# A helical minibinder on the strands of a DUF4258 protein

A lone tryptophan marks the binding site of the target, a DUF4258 domain-containing protein from Corynebacterium. It lies on a surface built mostly of strands, where nonpolar side chains mingle with charged ones.

Target sequence: MELSISPHARARMEQRGVTEQEIVETLSNPDLTRPGNKPDRTIYERNIGKIVCVVTVDQTNPLVIVSAWKKN

Starting 80-residue minibinder: DDDEDEEEANLSPEERRALRRAIRLNQAVREGRRRGRLDKRRIRRELRALKRLFRRLMRRGNARRWRLLFRNVSRLEAEL

A model of the two together, with the target as the first chain:
């Protein structure tokens, strides 16, 4: 799986403590998939202790990652 | 704007609970399949309850989200 992560998105993921391994796990085997606020966005969520959320742009290759965060 | 954290700010407490319930159910199915011990009767009951909840949420707004989730749960139910 090839990912495209902008420097801005990468910096925010580091600040939030979300690793690329956690992102790949969430995208590969999500517990839940839902539409984002923008029409070409999809949100993947997986509980791995905390819930990891990953926002992608539809129909991109490499898969474009817009944002990721963790929630309880 | 790249700050998708606002995706969470627009969810009501009821909607947040609904998403967590769906996540927990999918975890339970994944774990049960991995262990070879899936309680299909309990899982079908939970799936039906989630479908009712999602249908109610569709009527209250954001039908696109809850329709997709309803479809995903229906697919899982068919695959049991």
């Amino acid at each position: 799986m090839e990912l495209s992560i902008s420097p801005h998105a990468r910096a925010r993921m580091e600040q939030r403590g979300v690793t690329e391994q956690e992102i790949v796990e969430t995208l590969s085997n999500p517990d839940l998939t839902r539409p984002g606020n923008k029409p070409d966005r999809t949100i993947y969520e997986r509980n791995i202790g905390k819930i990891v959320c990953v926002v992608t742009v539809d129909q991109t290759n490499p898969l474009v990652i817009v944002s990721a965060w963790k929630k309880n | 704007d790249d700050d998708e954290d606002e995706e969470e700010a627009n969810l009501s407490p009821e909607e947040r609970r609904a998403l967590r319930r769906a996540i927990r159910l999918n975890q339970a199915v994944r774990e049960g399949r991995r262990r070879g011990r899936l309680d299909k009767r309990r899982i079908r009951r939970e799936l039906r309850a989630l479908k009712r909840l999602f249908r109610r949420l569709m009527r209250r707004g954001n039908a696109r989200r809850w329709r997709l989730l309803f479809r995903n749960v229906s697919r899982l139910e068919a695959e049991l």

All structures and binding outcomes described here are computed predictions rather than measurements.

The binder's acidic helix 1 covers that tryptophan, W69, and the target loop around N37. Helix 2 lies against target D31, L32, E45, N47 and I51, while helix 4 rests on L32, R34 and P35. Each variant is made from the running best, and its mutations are carried forward only if it improves on that design.

## The tryptophan patch and its flanks

E7A/R20N is predicted to give a greatly impaired binder. In helix 1, binder E7 lies against target G36, N37, I43 and W69 and hydrogen-bonds to the N37 backbone. Alanine keeps only the packing on N37, and binder E8 loses its hydrogen bond to W69. Position 20 in helix 2 merely grazes the target either way, so truncating E7 is the likelier cause, although neither mutation is isolated.

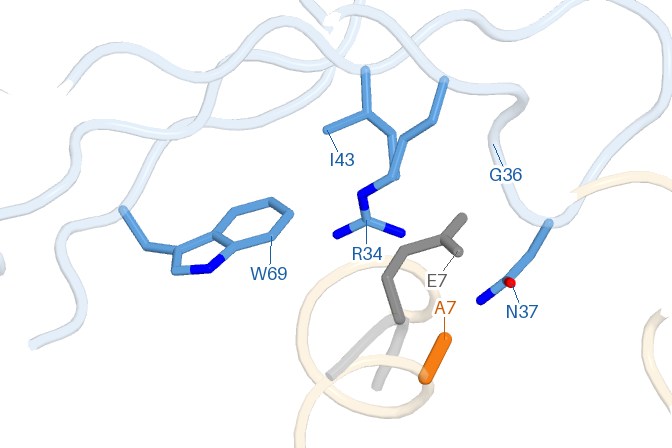
E7A beside target G36, N37, I43 and W69, with the old side chain gray, the new one orange and the target residues blue. Only one of the repeated predictions is pictured each time, with dashes for its possible hydrogen bonds; the text counts only contacts that most of the models share.

Against the running best, R64E/L68W is modelled as far weaker. In helix 4, binder R64 rests on target P35 and hydrogen-bonds to the G36 backbone, whereas glutamate only brushes P35. Binder W68 keeps the leucine's contacts and adds hydrogen bonds to target T33. Either these fail to repay the lost arginine, or the bulky ring carries its own cost.

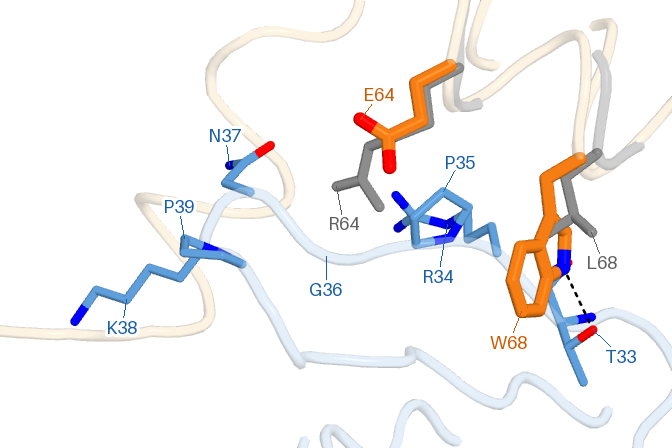
R64E and L68W near target T33, R34, P35 and G36.

The E4H/R30H variant is expected to bind about as tightly as the running best. Histidine at binder position 4 still covers target W69 and also reaches R16, while position 30 gives up both its salt bridge to target D31 and its proximity to the like-charged R46. Those effects may offset each other, as may an exchange of salt bridges along helix 1.

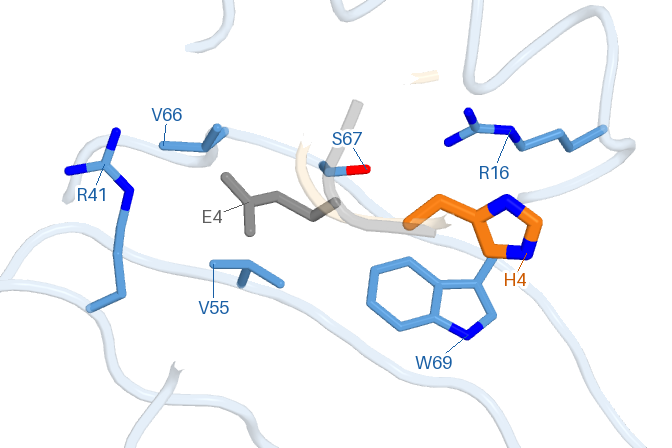
E4H with target R16, V55, V66 and W69.

The computed verdict on D5E/R20D is a severely impaired binder. No reliable pose emerges, and neither original residue has much contact with the target, so the contacts do not explain the result.

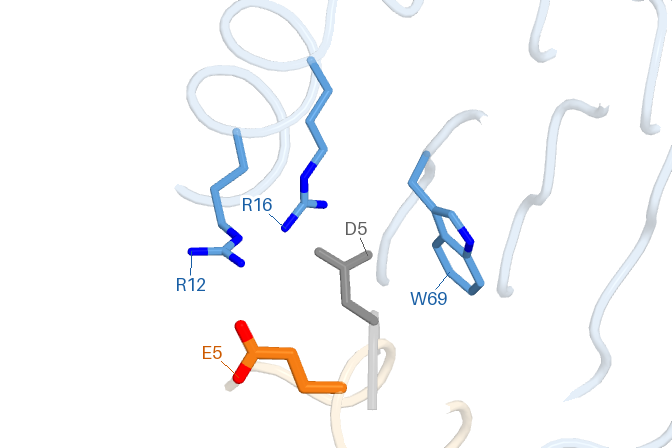
D5E with target R12, R16 and W69.

Compared with the running best, L69W/N72S is predicted to be much weaker. In helix 4, tryptophan meets target L32 just as leucine does, and position 72 loses only a glancing touch on target T33. The ring may fit poorly, but the contacts offer no clear cause.

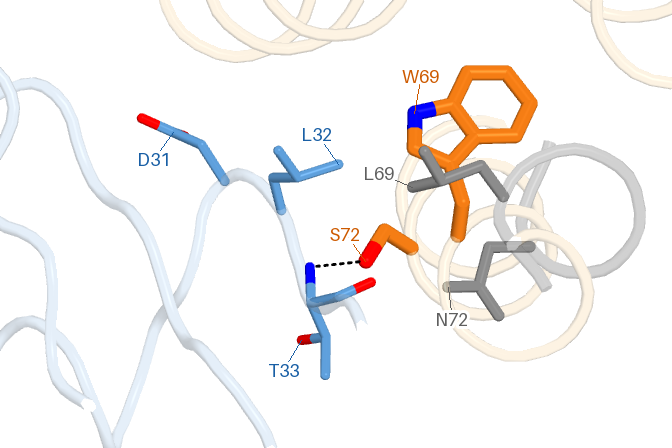
Binder mutations L69W and N72S near target D31, L32 and T33.

The R30S/R64Q complex is modelled as less tight than the running best. Neither shorter side chain holds on to the target, so the salt bridge to D31 and the contacts of position 64 with P35 and G36 disappear. Because R30 was replaced earlier without a net penalty, suspicion falls more on the loss of R64.

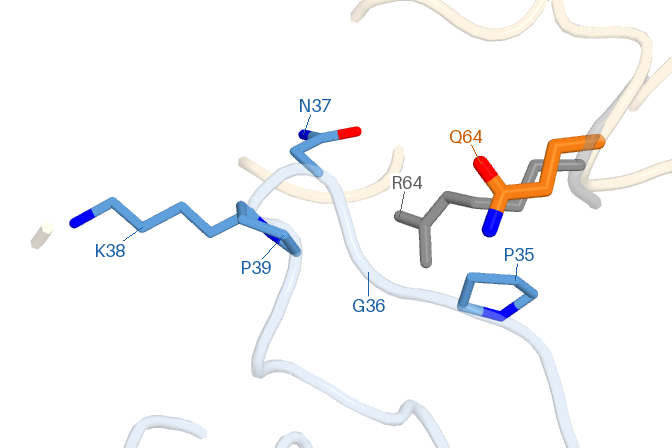
R64Q beside target P35, G36 and N37.

E4D yields an equivalent binder in the prediction. The shorter acid stays on target W69, adds packing on V55 and N37, and hydrogen-bonds to the N37 backbone. Binder E7 loses its own bond to that backbone and binder D3 its salt bridge to target R16, suggesting an even trade.

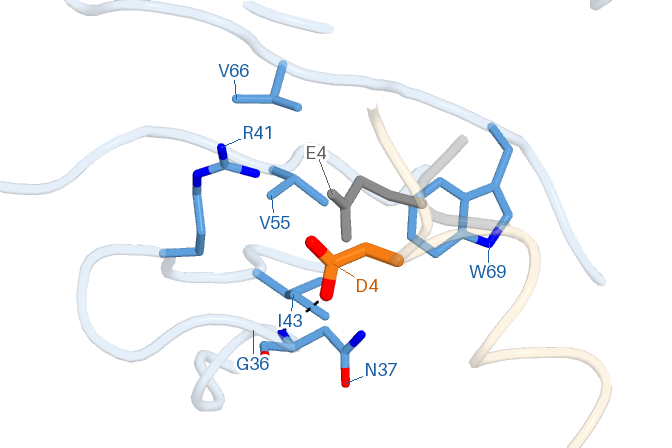
E4D among target N37, V55 and W69.

## The strand surface beneath helix 2

Set against the running best, still the starting design, A22Y is computed to be far weaker. Binder A22 sits at the fringe of target D31 and L32, and with tyrosine there the binder cannot be placed with confidence. The space probably cannot accommodate an aromatic ring.

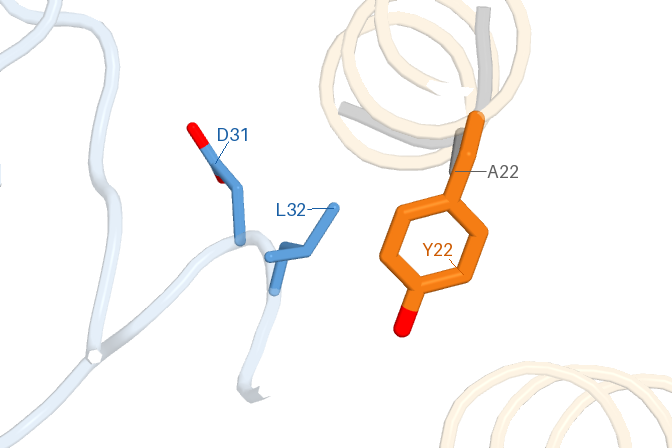
A22Y next to target D31 and L32.

The L19M/R65M variant is predicted to bind less tightly than the running best. Binder M19 retains packing on target L32 and R34, and M65 in helix 4 lies on R34 and P35 without the arginine's like charge. The contacts show no obvious loss, though two flexible methionines may be costly to hold in place.

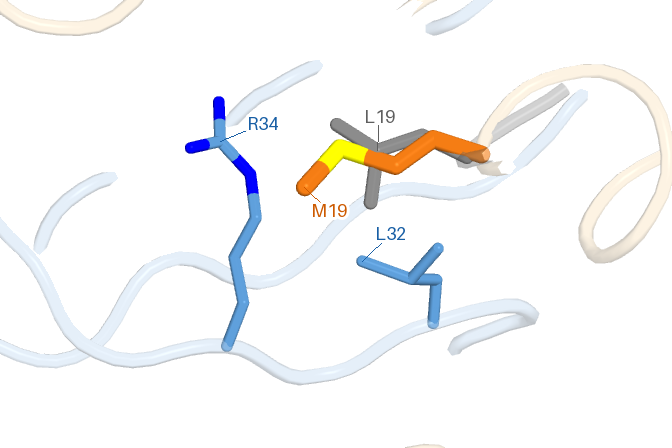
L19M against target L32 and R34.

For I23T/R24L, the modelled verdict is an improved binder, and both mutations are carried forward. Binder I23 presses a nonpolar side chain against target D31, L32, E45 and I51. Threonine keeps D31 and I51 and offers E45 a hydrogen bond, plausibly a better match for a carboxylate. Binder L24 reaches target N47, where arginine had no lasting contact. Either mutation, or both, could account for the gain.

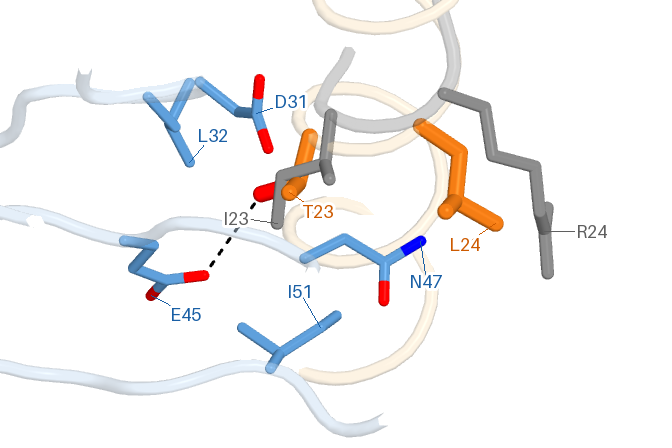
I23T and R24L with target D31, L32, E45, N47 and I51.

## The edge of helix 1

E4D, against the new running best, is again predicted to be equivalent. In this background binder E4 lies on target R16 and W69 and forms a salt bridge with R16. Aspartate settles on target V55 and V66 instead, which suggests that the salt bridge is replaceable.

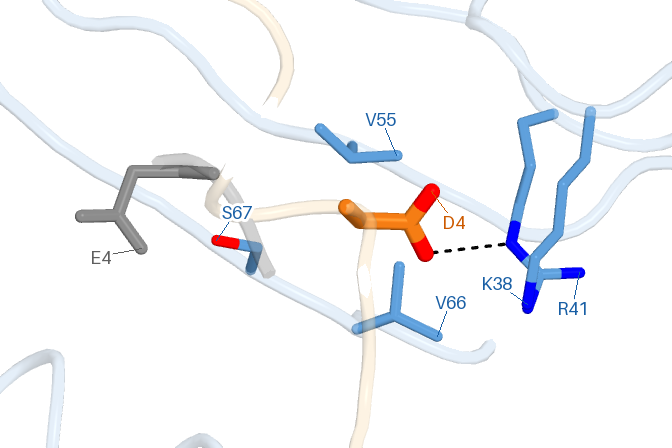
E4D near target R41, V55 and V66, with the old binder superimposed on the new pose.

The E4M/A22T complex is expected to be about as tight as the running best. Methionine preserves packing on target R16 and W69 without a charge. Threonine rests on target L32, as binder A22 now does, so position 22 appears to accept a modest increase in size.

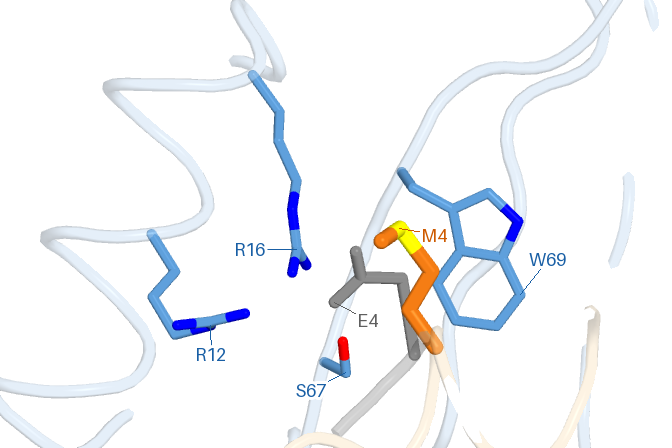
E4M beside target R16 and W69.

D3E is computed to give an equivalent binder. Binder D3 only skims target S67, while the longer glutamate reaches V66 and forms a salt bridge with R41. An ion pair at the periphery may add little, since water competes for both charges, and binder R30 also loses a hydrogen bond to the target P30 backbone.

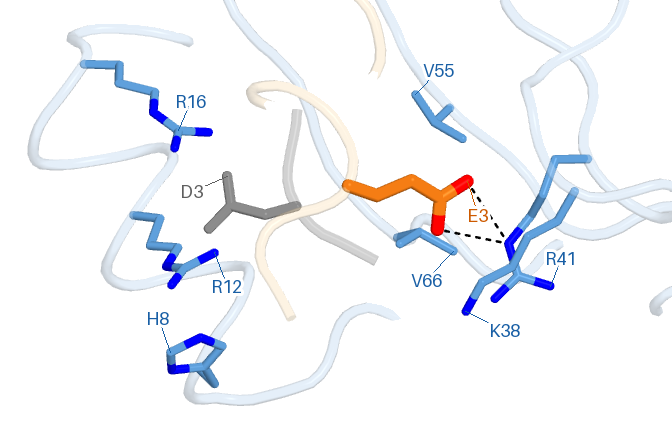
D3E with target K38, R41, V55 and V66.

Relative to the running best, E4Q is modelled as equivalent. Glutamine keeps the packing on target R16 and W69 and replaces the salt bridge with a hydrogen bond to R16. Binder position 4 seems not to need a negative charge.

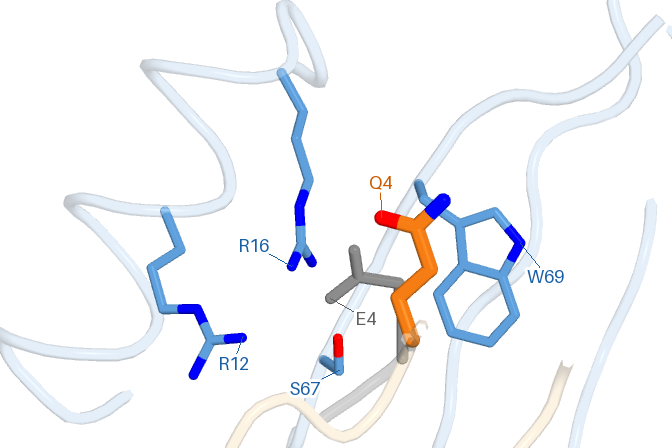
E4Q near target R12, R16, S67 and W69.

## The contact with target N47

The Q27I variant is predicted to bind far less tightly than the running best. In helix 2, binder Q27 hydrogen-bonds to both the side chain and the backbone of target N47. Isoleucine can make neither bond and touches only target D31. Binder T23 and L24 also lose their packing on I51 and N47, suggesting that the polar contact helps seat this stretch of helix.

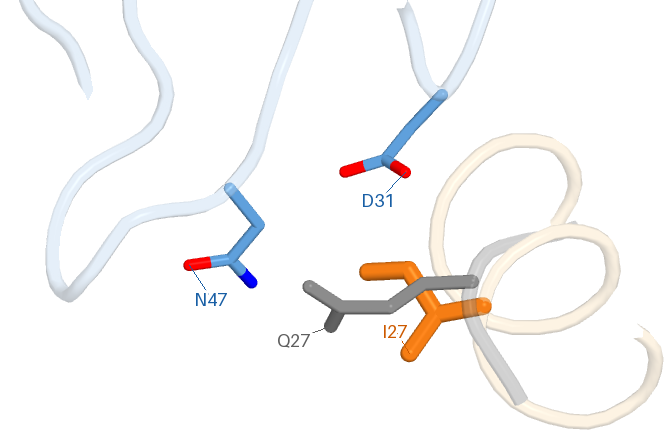
Q27I with target D31 and N47.

The predicted verdict on Q27S is an improved binder, and the mutation is kept. Serine retains packing and a side-chain hydrogen bond with target N47. Binder R30 takes over the bond to the N47 backbone, leaving that of P30, and lies against target R46. The smaller residue may preserve the polar link while making room for the arginine.

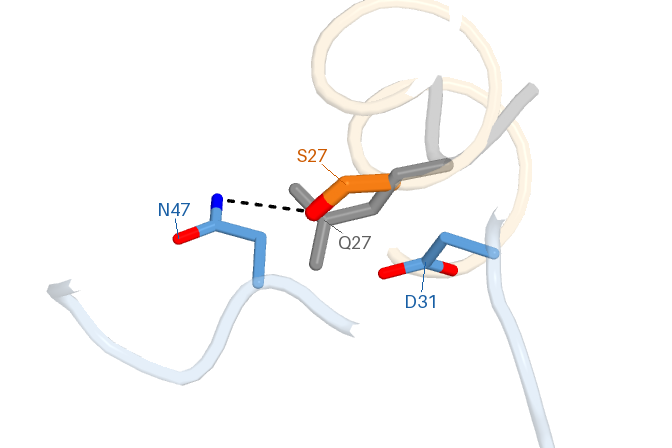
Q27S with target D31 and N47.

## The interface as a whole

The best design overall carries I23T/R24L/Q27S. It is predicted to bind far better than the starting design, and its interface is modelled with confidence.

Final sequence: DDDEDEEEANLSPEERRALRRATLLNSAVREGRRRGRLDKRRIRRELRALKRLFRRLMRRGNARRWRLLFRNVSRLEAEL

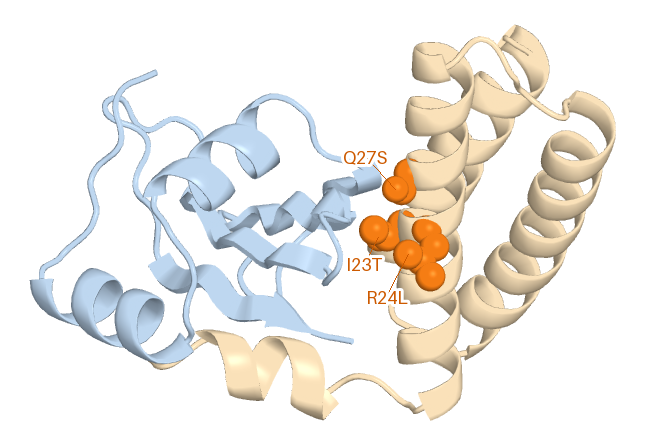
The final complex, with the target pale blue, the binder pale orange and the side chains changed by I23T/R24L/Q27S as orange spheres.

The predictions favor small hydroxyl-bearing residues where helix 2 meets polar target groups: threonine at binder position 23 for E45, tested only together with leucine at 24, and serine at 27 for N47. In helix 1 they favor retaining E7, which spans target N37, I43 and W69. Its neighbor E8, never varied, pairs with target R34 and K71. Binder leucines 19, 68 and 69 and arginines 64 and 65 cover the target from L32 to P35 and appear best left in place, although that evidence comes from paired mutations.

Binder position 4 accepts varied chemistry, and position 3 takes either acid. The clearest things to avoid are a large ring at 22 and a branched nonpolar residue at 27. Less certainly, the predictions also disfavor truncating E7, replacing R20 or R64, and putting tryptophan at binder position 68 or 69.